Side-chain variation in a minibinder against an archaeal AsnC-type protein

The target was an HTH asnC-type domain-containing protein from unclassified Candidatus Bathyarchaeota, with the sequence: MLDDISAKVLDEYLRDSRQSIREVARKVGVSSGTVASRLKEMEEEGIIRRYSAILDYEKLGFELTAITEITVSDGKMLEVGEAIAKLSQATGVYNITGDSDLMIVGKFRTRKELSDFTKKTLTFPHVLRTKTHLVLNTLKEDFGVIP

The starting design was a 94-residue minibinder: GKNLTAKLVIDSDVEKNTRIFTMTVFDGDKQVGRLDIDPFRPFDRDAIQAFYEKFKDHPTILRDFKLFLLLAADFRKDVPDAKEFERFFAQFLQ

Modelled complex:
Amino acid sequence: MLDDISAKVLDEYLRDSRQSIREVARKVGVSSGTVASRLKEMEEEGIIRRYSAILDYEKLGFELTAITEITVSDGKMLEVGEAIAKLSQATGVYNITGDSDLMIVGKFRTRKELSDFTKKTLTFPHVLRTKTHLVLNTLKEDFGVIP
Amino acid sequence: GKNLTAKLVIDSDVEKNTRIFTMTVFDGDKQVGRLDIDPFRPFDRDAIQAFYEKFKDHPTILRDFKLFLLLAADFRKDVPDAKEFERFFAQFLQ
Repeated sequence: MLDDISAKVLDEYLRDSRQSIREVARKVGVSSGTVASRLKEMEEEGIIRRYSAILDYEKLGFELTAITEITVSDGKMLEVGEAIAKLSQATGVYNITGDSDLMIVGKFRTRKELSDFTKKTLTFPHVLRTKTHLVLNTLKEDFGVIP
Repeated sequence: GKNLTAKLVIDSDVEKNTRIFTMTVFDGDKQVGRLDIDPFRPFDRDAIQAFYEKFKDHPTILRDFKLFLLLAADFRKDVPDAKEFERFFAQFLQ
């Protein structure tokens, strides 16, 4: 269970993890040692999985985003999903409820990359159907939830 | 009101070996346009032309329509009328 101090430290790191330990300590109202120990604990427990950059993919030339639903036979949706998750274009792979078994978020530099990805997913064993929705506007894409 | 929105979908079925490209246009909750393209079958020039004429004065829909045609063309590279389709839709890219 995350206590109030750890939650505040995470909130600061979600805003900007390049802040120094001292800056976070000042904003949270605790010692630098407290911030450092809480970050270490959260890293060791796997609450903080890794540090990375959040990118604006459109500015990097990834002008196409697609959301693909996949129907899989014989209960093999986890195996198929894991295979798709190895593809670099797949930024999210979910086993879902409803009429489809998997939902994939993909980012593509070119129409050819989207086409190749679509064709490749259709070659995996047990894939029956796909339905690809082209994302015409990305209104929000943020995976951070303030605890 | 002309607050039109679009949906672009590619439906693929492995067993039937089909890939149907569908662009649907809405005015609020009401569907006001639909265009289907099967990249493995001859394209319907009249349907594509009529869709263009209906929505050519809506810049956002026209942008999505151009993307839709370009995507369909990418999937049609190995069909007999691929060059004919490219020449036909080039008129809409200007």

The site had two parts. The binder's first strand paired with the target strand running from L128 to L134, while its second helix lay against target L64, L134, L136 and a helical face extending from R111 to K119. None of the binders was made or assayed, so all structures and binding effects are predictions. Each candidate was built from, and compared with, the best design up to that point, termed the working design.

The substitution S12L, in the binder's first strand, was predicted to bind more weakly. Like serine, leucine touched target L122 and made a backbone hydrogen bond with target T130, and binder D11 gained a salt bridge to target R129. These contacts did not explain the decline, and the starting design was retained.

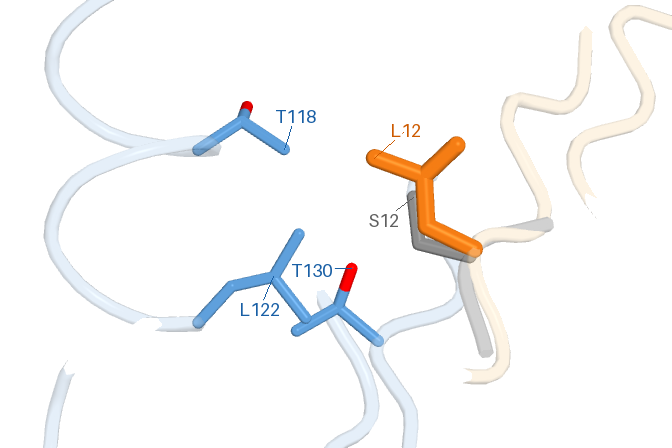
S12L beside target T118, L122 and T130, with the old side chain in gray, the new one in orange and target residues in blue. Only one of the repeated predictions is pictured each time, with dashes for its possible hydrogen bonds; the text goes by what most predictions agree on, which may be fewer bonds.

At the same position, S12D was favored by the calculation. Aspartate preserved both interactions of the serine and added a hydrogen bond to target T130, although binder F75 lost contact with target K119. A short hydrogen-bond acceptor probably suited the neighboring threonine. This candidate became the working design.

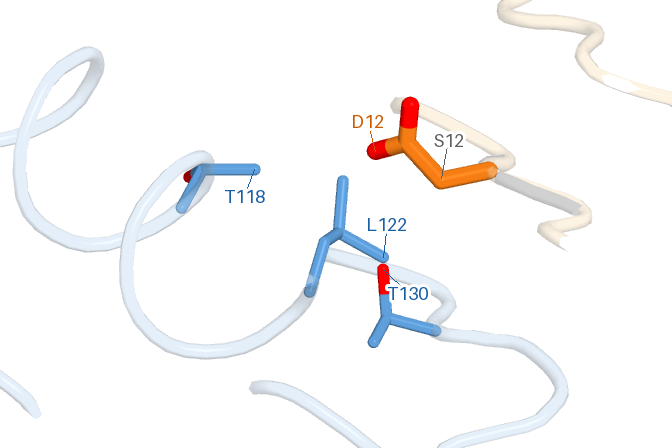
S12D beside target T118, L122 and T130.

L70R, in the binder's second helix, left predicted binding essentially unchanged and was not kept. Arginine rested against target R111 as leucine had, and the resulting proximity of two positive charges appeared to carry little net cost.

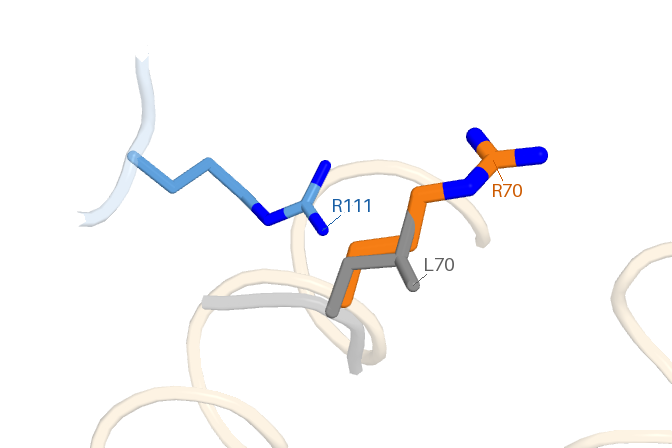
L70R beside target R111.

With L67G, one turn earlier in that helix, predicted binding was weaker. Leucine had only grazed target L64, R111 and L136. Glycine retained just the marginal contact with R111, and binder D74 lost both its packing and its salt bridge with that arginine. Removing the side chain may have loosened this part of the interface, so leucine stayed.

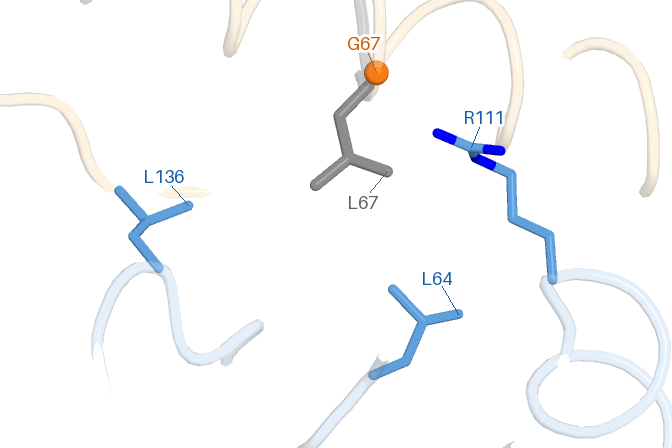
L67G with target L64, R111 and L136.

The calculation disfavored R19D, in the binder's second strand. Arginine had reached lightly toward target T118, K119 and L122, whereas aspartate made no persistent contact. Binder D11 and D13 also ceased to rest on target K131 and R129, respectively, although D11 gained a salt bridge to R129. Aspartate was perhaps too short to benefit from the charge of K119, and arginine was retained.

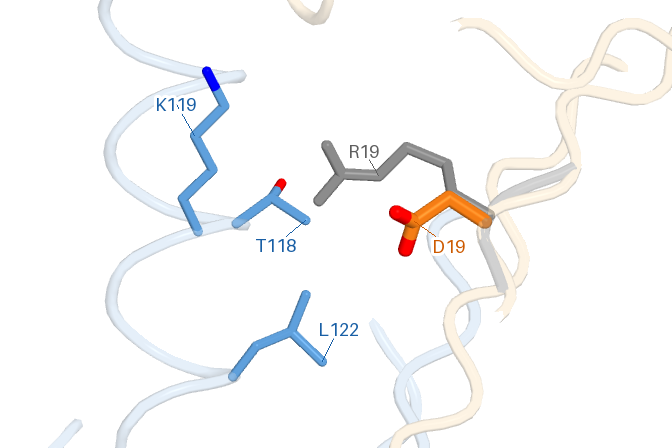
R19D with target T118, K119 and L122.

A candidate combining L67M and L71K in the second helix was expected to be a far weaker binder and was discarded. It could not be placed reliably on the target, so its contacts were unknown. Binder L71 had lain against target R111 and L134, and a lysine between a positive charge and a hydrophobic side chain was a plausible liability, but the effects of the two substitutions could not be separated.

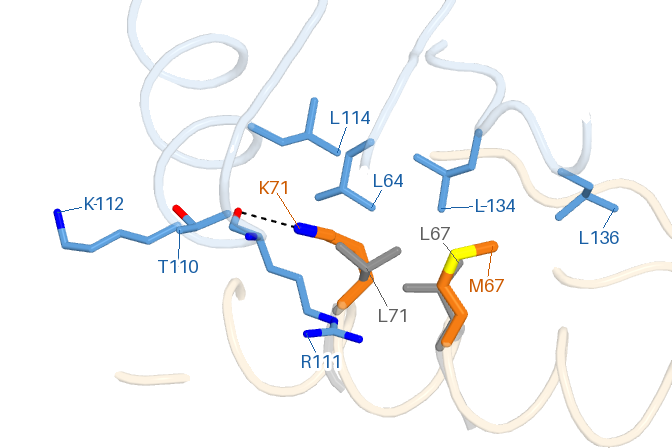
L67M and L71K amid target residues including L64, R111, L114, L134 and L136.

L71W, made alone, was predicted to bind more weakly. Tryptophan maintained the contacts with target R111 and L134 and extended to target L64 and L114, while binder I10 lost contact with L134. The bulky ring may have disturbed the fit of the adjacent strand, and it was not adopted.

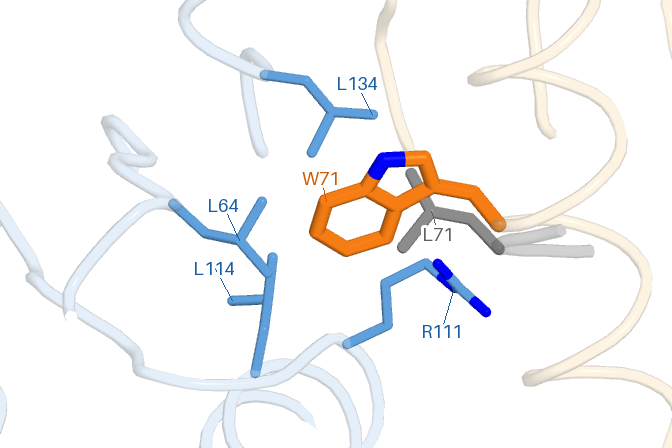
L71W with target L64, R111, L114 and L134.

Predicted binding was weaker for L67D, which was set aside. The light contacts of leucine with target L64, R111 and L136 disappeared, as did the salt bridge between binder D74 and R111. Together with the glycine result, this suggested that the position preferred a nonpolar side chain despite the nearby arginine.

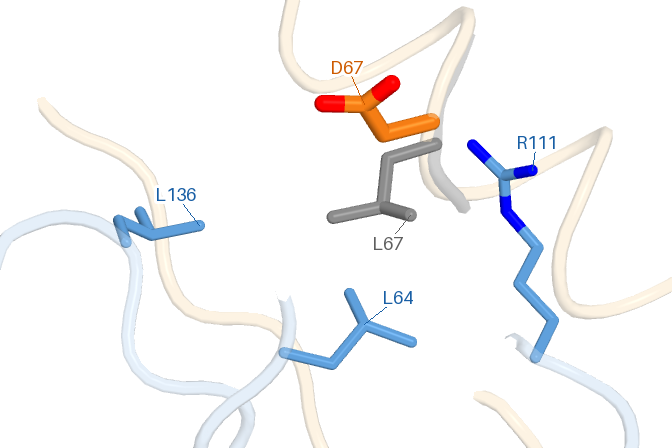
L67D with target L64, R111 and L136.

D74E, farther along the second helix, was predicted to bind more tightly and entered the working design. Aspartate had touched target R111 and formed a salt bridge with it, whereas the longer glutamate lay against both R111 and target K112 without that bridge. Broader contact with this basic patch may have accounted for the gain, which came even though binder D12 lost its additional hydrogen bond to target T130.

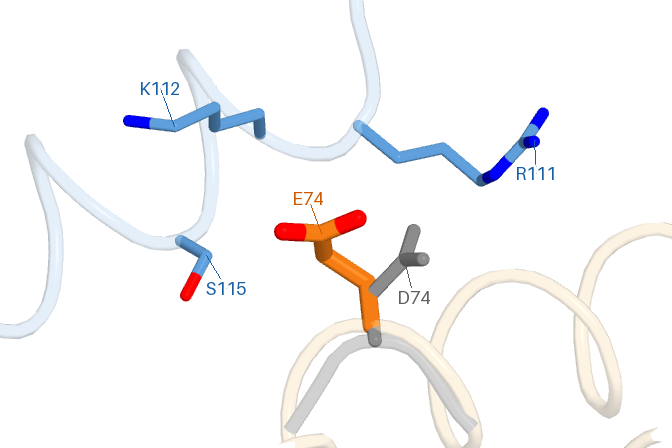
D74E with target R111, K112 and S115.

The calculation favored L71V, which was also carried forward. Valine touched target R111 and L134 as leucine had, and binder F75 now reached target L114. A smaller hydrophobic side chain may have let the helix settle more closely. Binder I10 lost contact with L134 here too, so that loss alone was unlikely to explain the tryptophan result.

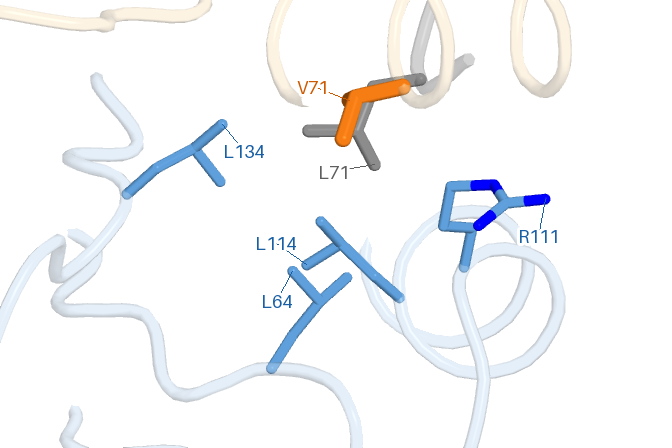
L71V with target L64, R111, L114 and L134.

P39G, in a binder loop, and F89I, in the third helix, together gave stronger predicted binding. Neither position made lasting contact with the target before or after. Elsewhere, target K119 gained a hydrogen bond from the backbone of binder F75 and contact with binder R19, despite the like charge of the arginine, while binder V14 lost contact with target V127. The effect was presumably indirect and could not be assigned to either substitution. Both joined the working design.

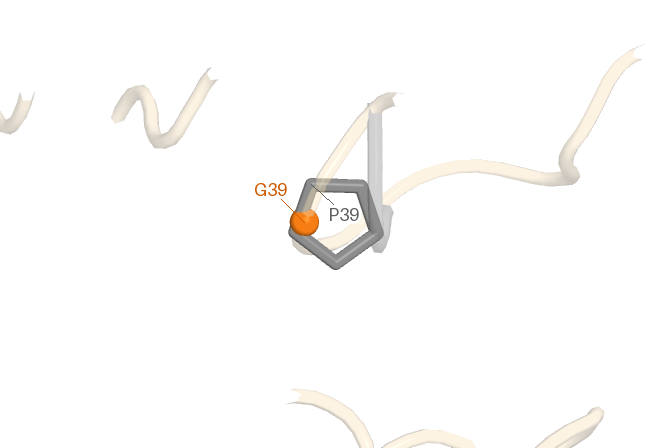
P39G, with no target residue near enough to be drawn.

I10D, in the first strand, was predicted to bind far more weakly and was rejected. The backbone hydrogen bond to target T132 survived, but the packing of isoleucine against that residue was lost. Neighboring contacts rearranged, with binder D11 giving up a salt bridge to target K131 and both D11 and binder D13 pairing with target R129. The likely cost was placing a charge, without a partner, where nonpolar surface had been.

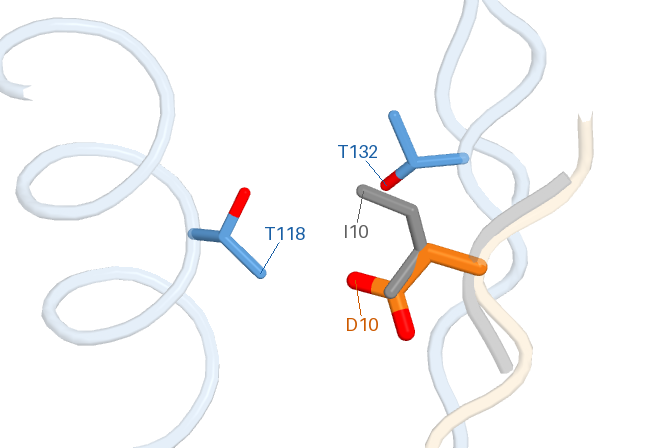
I10D with target T118 and T132.

L8I, earlier in that strand, made no appreciable difference to predicted binding. Isoleucine kept the backbone hydrogen bond and packing with target L134 but no longer reached target L136. Binder L67 gained contact with L134, and binder D78 lost a salt bridge to target K119. These changes appeared to balance, and leucine was retained.

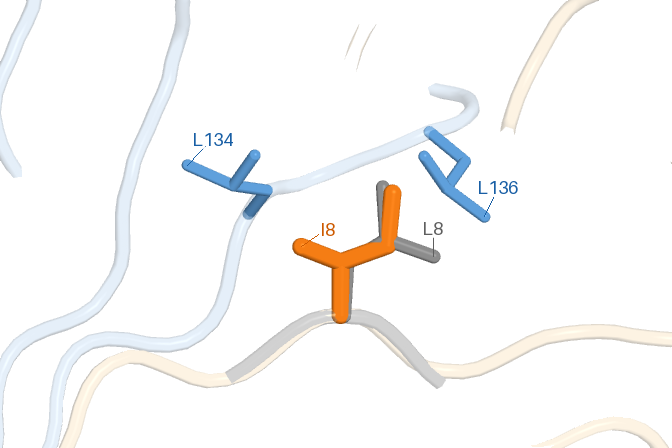
L8I with target L134 and L136.

The calculation was indifferent to V14K, in the loop after the first strand. Lysine preserved the contacts of valine with target L122 and L128, including the backbone hydrogen bond to L128, and added hydrogen bonds to the backbone of target L122 and F124. The cost of ordering a flexible side chain may have offset these bonds, and valine stayed.

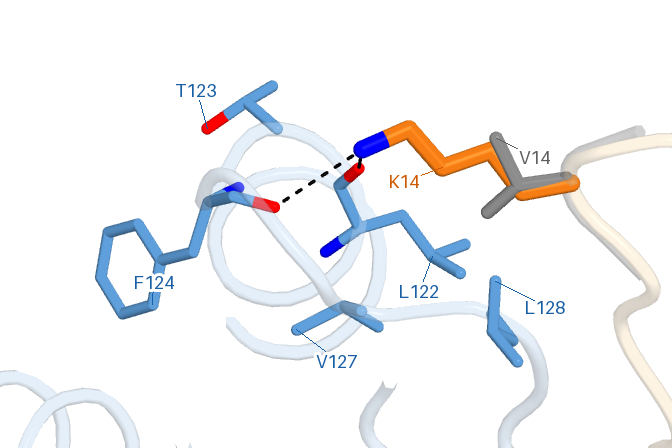
V14K with target L122, T123, F124, V127 and L128.

The candidate carrying D12L in the strand and E15Y in the following loop was expected to be a weaker binder and was not adopted. Leucine kept the interactions with target L122 and T130, and tyrosine, like glutamate, only brushed target L128. Binder D11 switched from target K131 to R129, binder R19 lost its packing on target K119, and binder L67 gained contact with target L134. The earlier S12L result cast suspicion on leucine, although tyrosine could also have contributed.

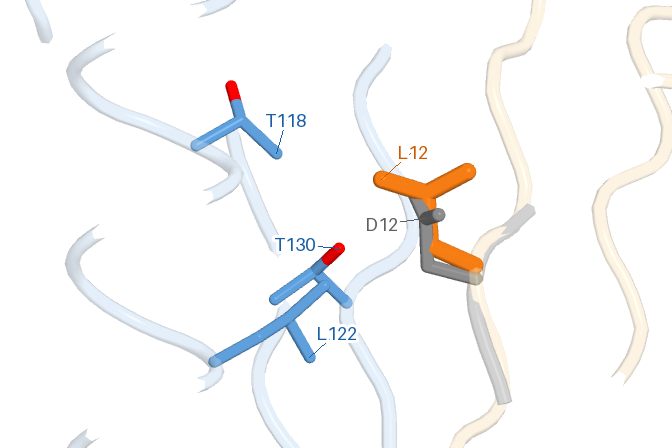
D12L with target T118, L122 and T130.

With E15I alone, predicted binding was about the same. Isoleucine made fuller contact with target L128 than glutamate had, but this peripheral packing apparently added little, and the working design was left unchanged.

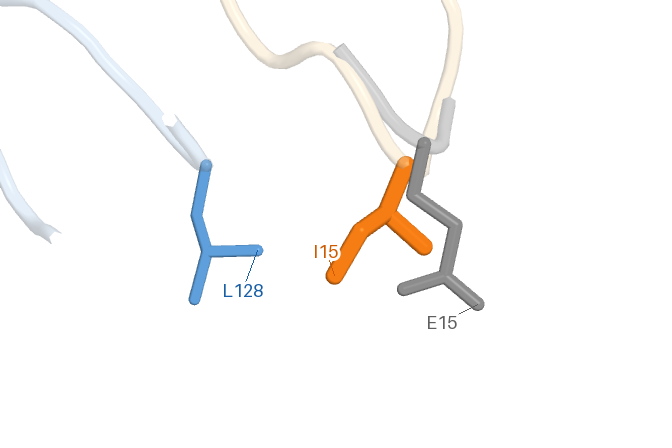
E15I beside target L128.

The best design overall carried S12D, P39G, L71V, D74E and F89I. It was predicted to bind far more tightly than the starting design, and its interface was modelled with confidence. Its sequence was: GKNLTAKLVIDDDVEKNTRIFTMTVFDGDKQVGRLDIDGFRPFDRDAIQAFYEKFKDHPTILRDFKLFLLVAAEFRKDVPDAKEFERFIAQFLQ

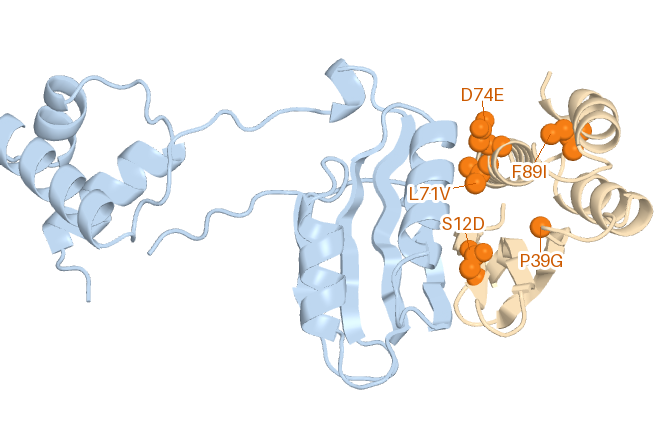
The whole final complex, with the target in pale blue, the binder in pale orange and side chains that differ from the start as orange spheres.

Taken together, the predictions favored a binder whose backbone at positions 8, 10, 12 and 14 paired with target L134, T132, T130 and L128, respectively. Along this segment they favored a hydrophobic side chain at 10 and aspartate over serine or leucine at 12. They accepted leucine or isoleucine at 8 and either a charged or an aliphatic residue at 14 and 15. On the second helix they favored leucine at 67, a compact valine at 71 against target R111 and L134, and glutamate at 74 beside target R111 and K112, while position 70 tolerated leucine or arginine. Binder F75, which was never varied, covered target L114, S115 and T118, and the pair G39 and I89 was favored away from the interface.

The calculations argued against glycine at binder position 67, tryptophan at 71, the combination of M67 and K71, and aspartate at 19, 67 or especially 10. Although the site was rich in arginine and lysine, negative charge was predicted to help only at particular positions, and it was a poor replacement for nonpolar packing.